# An antibody interface with a bacterial MoaD/ThiS family protein

Sequence of the target, a bacterial MoaD/ThiS family protein: MNIDVKLIGLFQTGRFKQEDRDYPFGTKVQDVFDDLCLPQQHFGAVLIEGVHAASDTVLVEGDRLVLLPFVDGG

Starting antibody Fv, numbered sequentially along each chain (H: heavy, L: light; unprefixed residues are the target's): VH: QVQLQQPGTDLVKPGASVKLSCKASGYISDDVWFHWVKQRPGQGLEWIGNILLDIAFSNQNEKFKNKATLTVDKSSSTAYMHLSSLTSEDSAVYYCAIKGIDINYWGQGTTLTVSS VL: DIVMTQSQKFMSTSVGDRVSVTCKASQNVNDYVAWYQQKPGQSPKALIYSASTRYSGVPDRFTGSGSGTDFTLTISDVQSEDLTEYFCEQSINMTSTFGGGTKLEIK

Backbone model:
């Protein structure tokens, strides 16, 4: 299953800005977060096809996933 | 280093709309959020909303849902706030701020006057 | 909605003193609290983020503490320029709420 993954801000450090990634069918957003070793404490929001999604959402072929860190500082 | 440029004043009639601007001078990364804050004379700070420069993803105070619309122009590092159906209650100073990791810079504010 | 309450609207202090400004959240906000200073006729200046971390360039006399619902900004060795207004802000759900403000005045 191919997923387009875009990382915002601090999530890019040591990783990438945007790339296509292969995941097994049944992969959830949280599984991608964990696979990328993203800091859970900075979890902000998830967009799938430009729409808010929960971390337990099951991904489907061709989904465009955006992972946003929490904006800390105010 | 980075400065936020806001027009100093704007005078509008009741029932009109206005588009306020906030331009970042100097380099900023696209992972910053522009925030908008209202302050009426002698009163505290009221958060309106934010918008992420990179993808224009926004969050907004429900109170301003039908009053304010936030946009950004990534190429010019400029945020905009459109205020509609203006009344005297909209007369205030409107600040923009950019917030990111260890970054929290404020503009000098735009004083909006809605003449009765 | 999350309400941030600064119970003291005014506080009296003197140059050289130690003063604490408090802020209480209506529900848990973890450490997602910032503190701001605002002088008359000026825009706010950010002091503290993540409840206890100073922004770059903020003097060491400003200290933030707390987590959950109870937060404190402490100013040690108060300077004359510190006699102005302070606001807390929470941002736990990617939205924000400010406290009502606390004005520090000369005793």
């Amino acid at each position: 299953m191919n997923i387009d993954v875009k990382l915002i801000g601090l999530f890019q450090t040591g990783r990438f800005k945007q790339e296509d990634r292969d995941y097994p069918f049944g992969t959830k957003v949280q599984d991608v977060f964990d696979d990328l070793c993203l800091p859970q404490q900075h979890f902000g929001a998830v967009l799938i096809e430009g729409v808010h999604a929960a971390s337990d959402t099951v991904l489907v072929e061709g989904d465009r996933l955006v992972l946003l860190p929490f904006v800390d500082g105010g | 280093q980075v400065q936020l440029q806001q027009p100093g004043t704007d005078l509008v009639k009741p029932g009109a709309s206005v588009k306020l601007s906030c331009k970042a001078s100097g380099y900023i990364s696209d992972d910053v959020w522009f925030h908008w804050v209202k302050q009426r004379p002698g009163q505290g700070l009221e958060w309106i909303g934010n918008i992420l420069l990179d993808i224009a993803f926004s969050n907004q105070n429900e109170k301003f849902k039908n009053k304010a619309t936030l946009t950004v122009d990534k190429s010019s590092s400029t945020a905009y706030m459109h205020l509609s159906s203006l009344t005297s209650e909209d007369s205030a100073v409107y600040y923009c701020a950019i917030k990111g990791i260890d970054i929290n810079y404020w503009g000098q504010g735009t004083t909006l006057t809605v003449s009765s | 909605d999350i309400v941030m309450t600064q119970s003291q609207k005014f506080m009296s202090t003197s140059v050289g003193d130690r003063v604490s400004v408090t802020c209480k959240a209506s529900q848990n906000v973890n450490d997602y609290v910032a503190w701001y200073q605002q002088k008359p006729g000026q825009s706010p200046k950010a002091l503290i983020y993540s409840a206890s971390t100073r922004y770059s360039g903020v003097p060491d006399r400003f200290t933030g503490s707390g987590s959950g619902t109870d937060f404190t900004l402490t100013i040690s060795d108060v300077q004359s320029e510190d006699l102005t207004e302070y606001f807390c802000e929470q941002s736990i759900n990617m939205t924000s709420t400010f406290g009502g403000g606390t004005k520090l005045e000369i005793k």

All structures and binding effects described here were computed rather than measured.

## The loops around the target's tail and strands

The first mutant combined H:D31E, H:G100N and L:A34E, and was a poorer predicted binder than the starting design. In CDR-H1, H:Glu31 lay against Gly9 as the aspartate had. H:Asn100 grazed Gly73, and L:Glu34 packed against it. L:Asp31 now sat near Asp72, so crowding negative charge around this acidic tail may have been costly.

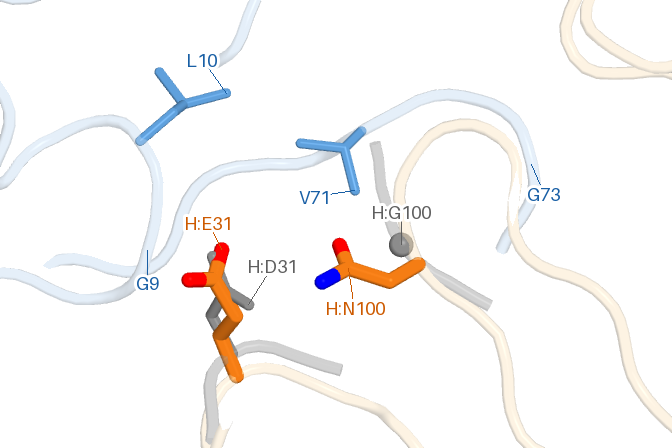
H:D31E and H:G100N near Gly9, Leu10, Val71 and Gly73, with old side chains gray, new ones orange and target residues blue. Here and below, any dashes link polar atoms that lie close in one sampled model; the text goes by what most predictions agree on, which may be fewer bonds.

L:Y32R with L:S50Q left computed binding essentially unchanged. In CDR-L1, L:Tyr32 had hydrogen-bonded to the Gln41 backbone and rested on Phe70, whereas arginine only brushed them. L:Gln50 lost the serine's faint contact with Asp72. These contacts apparently counted for little here, and the starting sequence remained the working design.

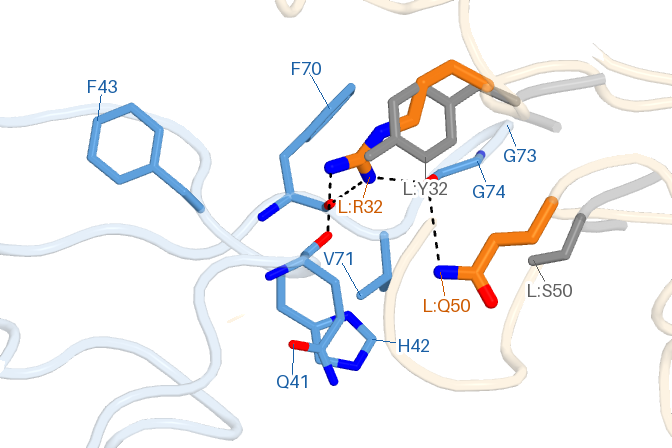
L:Y32R and L:S50Q shown with Gln41, His42, Phe70 and Val71.

The CDR-H2 swaps H:L52F and H:F57Q were strongly disfavored by the calculation. H:Leu52 had packed against Ile8, while H:Phe57 covered Ala45, Leu47, His52 and Leu68. The mutant could not be placed reliably on the target. A polar amide would cover this largely hydrophobic patch poorly, though the bulkier H:Phe52 may also have interfered.

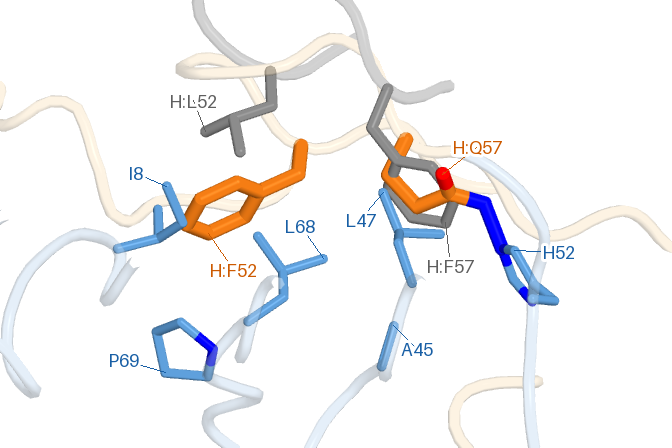
H:F57Q and H:L52F beside Ile8, Ala45, Leu47, His52 and Leu68.

With H:K99R and H:G100L in CDR-H3, computed binding went up. H:Lys99 had scarcely reached Gly74, but arginine lay against Gly73, and H:Asp31 gained a hydrogen bond to the Gly9 backbone. H:Leu100, like the glycine, made no lasting contact. Arginine's broad, flat end plausibly suited the exposed glycine backbone, although neither swap was tested alone. This mutant became the working design.

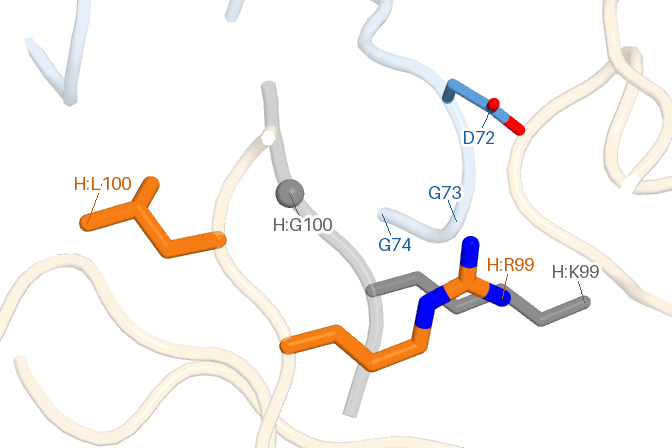
H:K99R and H:G100L next to Asp72, Gly73 and Gly74.

## CDR-H2 and the light-chain side of the site

Predicted binding was much weaker after H:L52A and H:D54P. Alanine no longer reached Ile8, and proline could not replace the salt bridge from H:Asp54 to Lys6. The antibody shifted, forming contacts with Leu10 and Pro69 but separating H:Asp30 from Lys17 and H:Phe57 from Leu68. The original pair probably helped hold CDR-H2 in register on the strands.

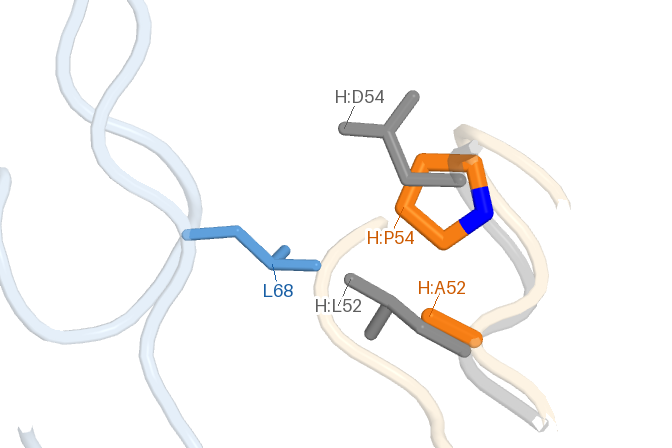
H:D54P and H:L52A near Leu68, with the earlier binder laid onto the new pose.

A mutant carrying H:L52F, L:S50V and L:S91K was a far poorer predicted binder. H:Phe52 still met Ile8, but L:Val50 gave up the hydrogen bonds that serine now made with Asp72. In CDR-L3, L:Lys91 leaned on Gly74 in place of the serine's bond to the Gly73 backbone. H:Arg99 and H:Asp31 also lost their contacts, suggesting a disturbance that fresh packing elsewhere could not offset.

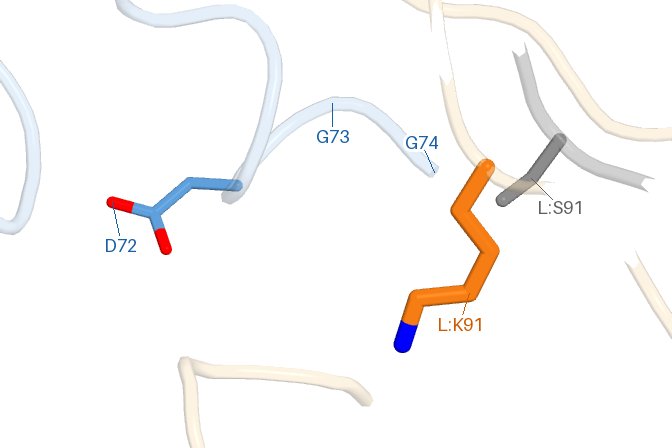
L:S91K alongside Asp72, Gly73 and Gly74.

Together, L:Y32L, L:S50I and L:N93L were predicted to weaken binding. L:Leu32 packed on Phe70, which the tyrosine only skimmed in this working design, but L:Leu93 lost the asparagine's light contact with that ring. L:Ile50 had no hydroxyl for Asp72, and the hydrogen bond from H:Asp31 to Gly9 disappeared. The added packing seemingly did not repay these polar losses.

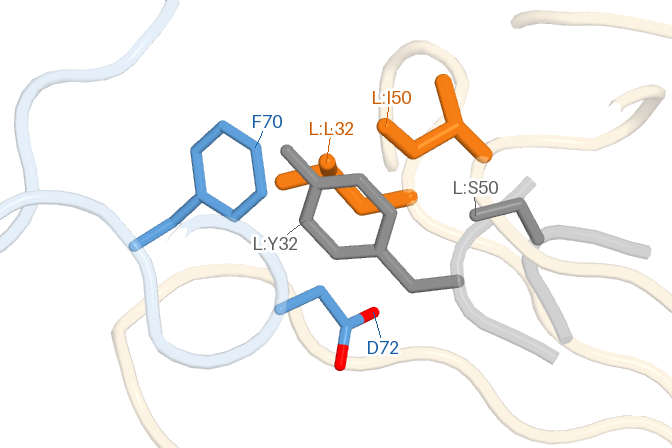
L:Y32L and L:S50I near Phe70 and Asp72.

Computed binding fell sharply with H:F57R and the framework swap L:Y49W. No dependable binding mode emerged. L:Tyr49 had been marginal to Asp72, whereas H:Phe57 had covered Leu47, His52 and Leu68. Placing a charge on that nonpolar surface was the likelier cause, though the tryptophan's share was unknown.

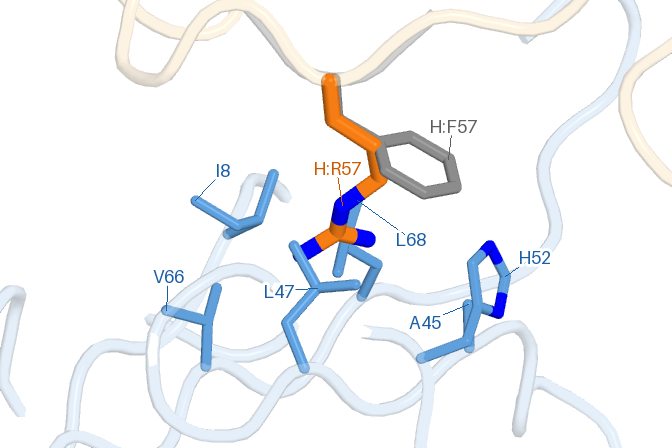
H:F57R near Leu47, His52 and Leu68, with the mutant laid onto the earlier design's pose.

## Heavy-chain contacts from Lys6 to Gly74

The calculation heavily disfavored H:W33Y, H:I55S and H:R99N in combination. H:Tyr33 engaged Pro69 and Phe70, whereas the tryptophan had lain on Gly74. H:Asn99 exchanged the arginine's packing on Gly73 for hydrogen bonds to the tail backbone, and H:Ser55 lost the isoleucine's loose contact with the strands. The antibody moved, breaking the salt bridges to Lys6 and Lys17. The new hydrogen bonds thus appeared to come at the expense of the wider fit.

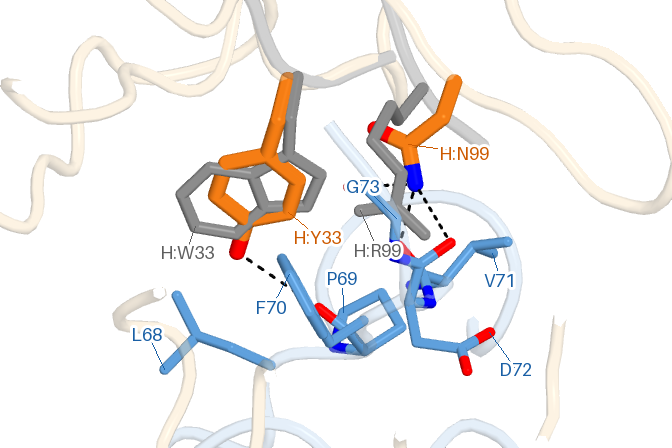
H:R99N and H:W33Y along Leu68 to Gly73, with the earlier binder laid onto the new pose.

H:D31E, H:F57L and L:S50D gave much weaker predicted binding. The mutant had no trustworthy placement, so explanations rested on the old contacts. Glutamate lengthened the side chain that had bonded to Gly9, leucine offered less surface to the Leu47 patch, and L:Asp50 put an acid where serine had bonded to Asp72. Any of these could have contributed.

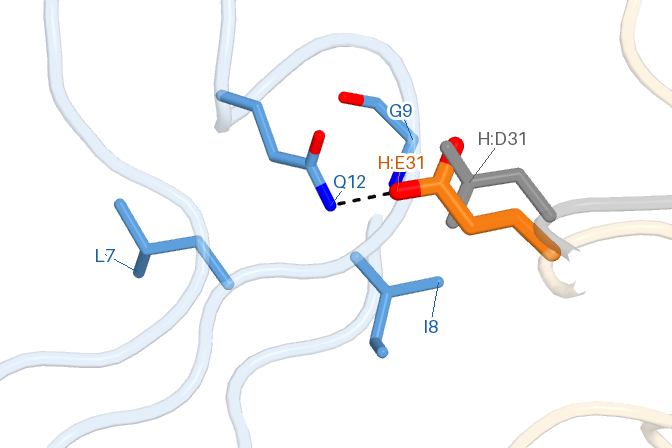
H:D31E beside Leu7, Ile8, Gly9 and Gln12.

Combining H:D31Y, H:F57M and L:V33A also sent computed binding steeply down. Again, the complex could not be modelled with confidence. Tyrosine brought bulk to the close approach at Gly9, while L:Val33 had hardly met Asp72. Flexible methionine joined glutamine, arginine and leucine as replacements for H:Phe57 that accompanied an uncertain pose, pointing to a need for the ring, although none was tested alone.

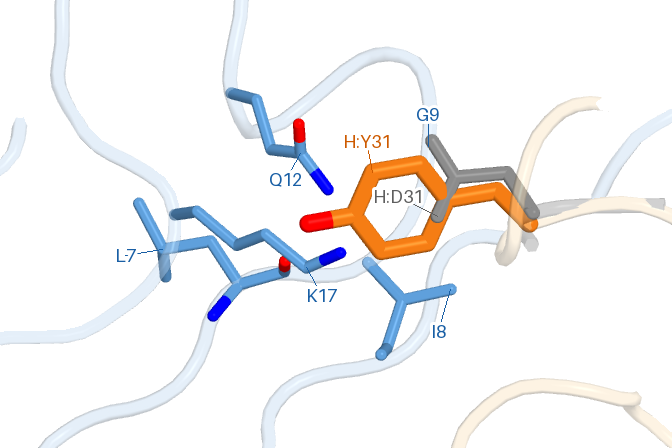
H:D31Y near Ile8, Gly9, Gln12 and Lys17, with the mutant laid onto the earlier design's pose.

The pair H:N50K and H:D54E made no appreciable difference to predicted binding and was not kept. H:Lys50 just reached Gly73 and Gly74, which the asparagine had not. The longer H:Glu54 paired with Lys17 as well as Lys6, but H:Asp30 lost its own bridge to Lys17, and L:Ser50 lost a hydrogen bond to Asp72. Charge pairing seemed to have been redistributed without net gain.

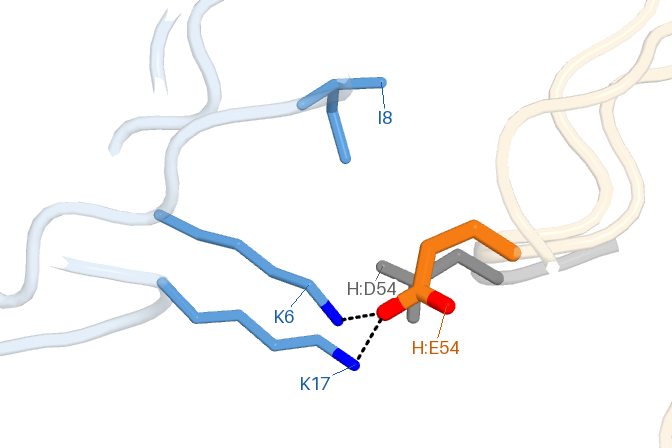
H:D54E with Lys6, Ile8 and Lys17.

## CDR-H3 and CDR-L3 along Phe70 to Gly74

The mutant with H:W33Y and L:N93M was a far better predicted binder. H:Tyr33 kept the tryptophan's contact with Gly74, while L:Met93 packed on Phe70, which asparagine had only grazed. H:Ile101 gained a main-chain hydrogen bond with Asp72, and L:Tyr32 bonded to the Phe70 backbone and packed on Val71, although H:Asp31 lost its bond to Gly9. The tail apparently settled more closely between the chains. H:W33Y had earlier accompanied a large predicted loss, so any benefit from it depended on context. Both swaps entered the working design.

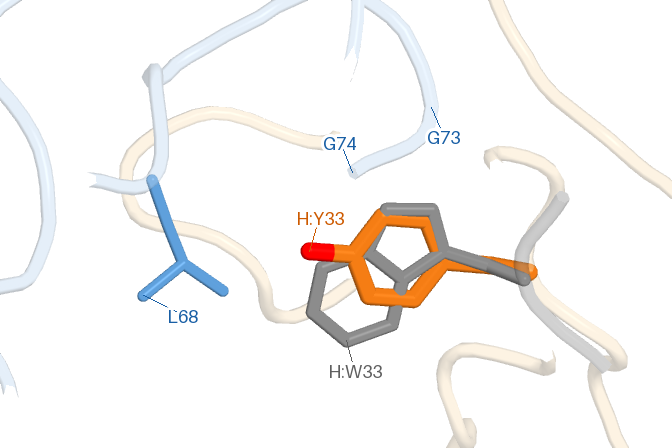
H:W33Y next to Leu68, Gly73 and Gly74.

H:Y33G with L:M94L was predicted to weaken binding greatly. Glycine removed the ring lying against Gly74, and branched leucine replaced a methionine that had spanned Gly44, Ala45, Leu68, Phe70 and Gly74. No reliable pose was found, perhaps because support for the target's terminus had been altered on both chains at once.

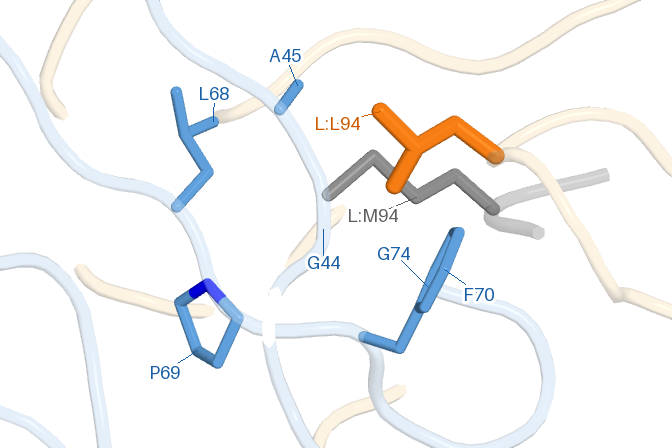
L:M94L among Gly44, Ala45, Leu68, Pro69, Phe70 and Gly74.

Computed binding held about level with H:L100S, H:I101L and L:M94F, and the working design was retained. L:Phe94 covered much of the methionine's patch, adding Pro69 but losing Gly74. H:Ser100 and H:Leu101 only skirted Asp72, and the isoleucine's packing on Val71 and main-chain bond to Asp72 were gone. A useful ring may have been offset by a looser CDR-H3.

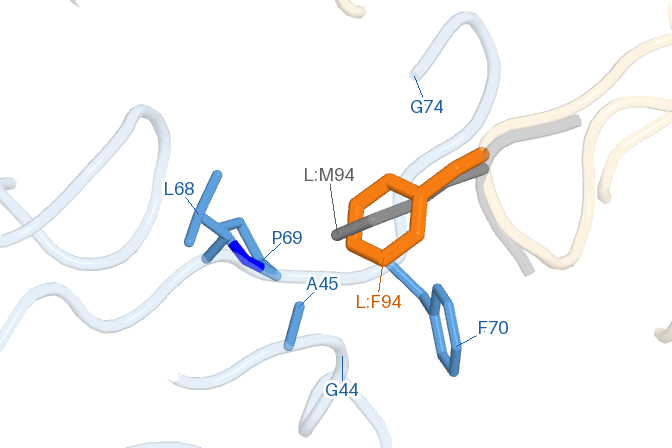
L:M94F beside Gly44, Ala45, Leu68, Pro69, Phe70 and Gly74.

H:I101L and L:M94F, this time with L:T95L, were favored by the calculation. With H:Leu100 retained, both CDR-H3 leucines packed on Val71, and H:Leu101 preserved the main-chain bond to Asp72. L:Phe94 lay across Gly44, Ala45, Pro69, Phe70 and Gly74, and formed a main-chain hydrogen bond with Gly74. L:Leu95, like the threonine, made no persistent contact. The contrast with the preceding mutant could reflect keeping H:Leu100, an indirect effect of L:Leu95, or both. All three swaps were carried forward.

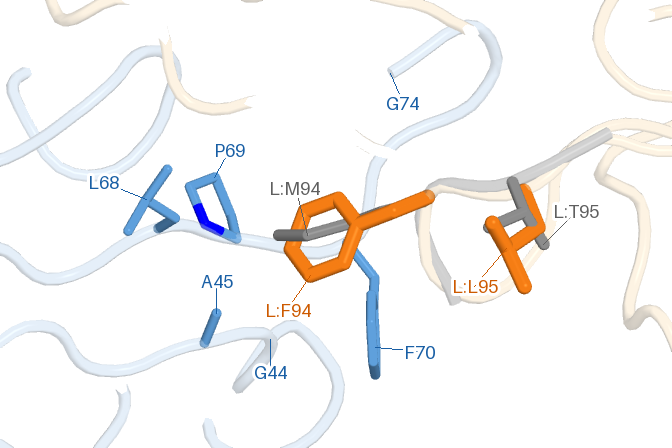
L:M94F and L:T95L near Gly44, Ala45, Pro69, Phe70 and Gly74.

Predicted binding became much weaker with H:R99P, H:L101D and L:Y32W. H:Pro99 touched Gly74 but could not maintain the salt bridge that arginine now made with Asp72. H:Asp101 abandoned both Val71 and Asp72. L:Trp32 still packed along Phe70 to Asp72, yet lacked the tyrosine's hydrogen bonds to His42 and the Phe70 backbone. Removing a positive charge and adding a negative one near Asp72 probably compounded these losses.

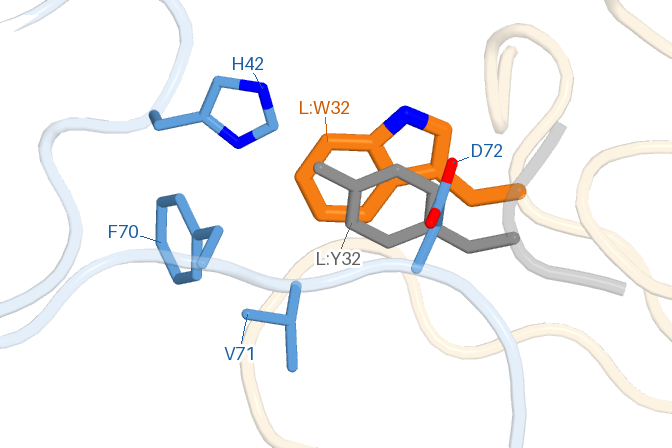
L:Y32W against His42, Phe70, Val71 and Asp72.

H:L100Y with L:S91R likewise brought a large drop in computed binding. H:Tyr100 met Val71 as leucine had. L:Arg91 replaced the serine's hydrogen bonds to Asp72 and Gly73 with a salt bridge and packing, while H:Arg99 lost its own bridge to Asp72 and H:His35 its bond to Gly73. As with lysine earlier, a long basic side chain at L:91 appeared to displace the tail's existing partners.

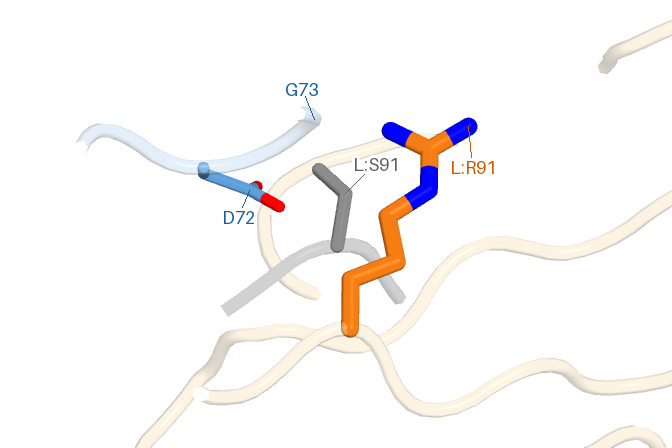
H:L100Y's companion swap L:S91R beside Asp72 and Gly73.

## What the target asks of a binder

The best design carried H:W33Y, H:K99R, H:G100L, H:I101L, L:N93M, L:M94F and L:T95L. It had a confidently modelled interface and was a far better predicted binder than the start.

Its sequence was: VH: QVQLQQPGTDLVKPGASVKLSCKASGYISDDVYFHWVKQRPGQGLEWIGNILLDIAFSNQNEKFKNKATLTVDKSSSTAYMHLSSLTSEDSAVYYCAIRLLDINYWGQGTTLTVSS VL: DIVMTQSQKFMSTSVGDRVSVTCKASQNVNDYVAWYQQKPGQSPKALIYSASTRYSGVPDRFTGSGSGTDFTLTISDVQSEDLTEYFCEQSIMFLSTFGGGTKLEIK

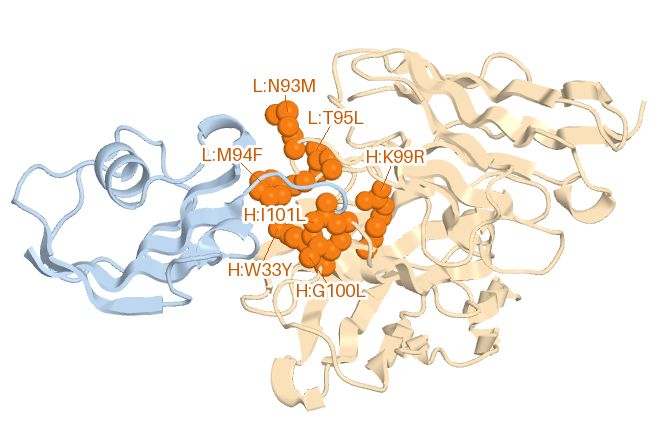
The whole final complex, with the target pale blue, the binder pale orange and side chains that differ from the start as orange spheres.

The predictions favored close enclosure of the tail from Phe70 to Gly74. Its nonpolar surface was matched by L:Met93 and L:Phe94 at Phe70, leucines at H:100 and H:101 against Val71, and H:Tyr33 at Gly74. Its polar groups were served by H:Arg99, H:His35, L:Tyr32 and small serines at L:50 and L:91.

On the strands, the calculations favored an aromatic ring at H:57 over Leu47, His52 and Leu68, and a medium-sized aliphatic side chain at H:52 against Ile8. They also supported acids at H:30 and H:54 facing Lys17 and Lys6, with either aspartate or glutamate at H:54, and a compact aspartate at H:31 beside Gly9.

Disfavored mutants replaced H:Phe57, resized H:Leu52, stripped the side chain from H:33, added acids around the tail, or put long basic or hydrophobic residues in place of the light-chain serines. Because swaps always came in groups, these preferences remained inferences. Across the series, new contacts tended to improve predicted binding only when the established pose and the tail's existing partners were preserved.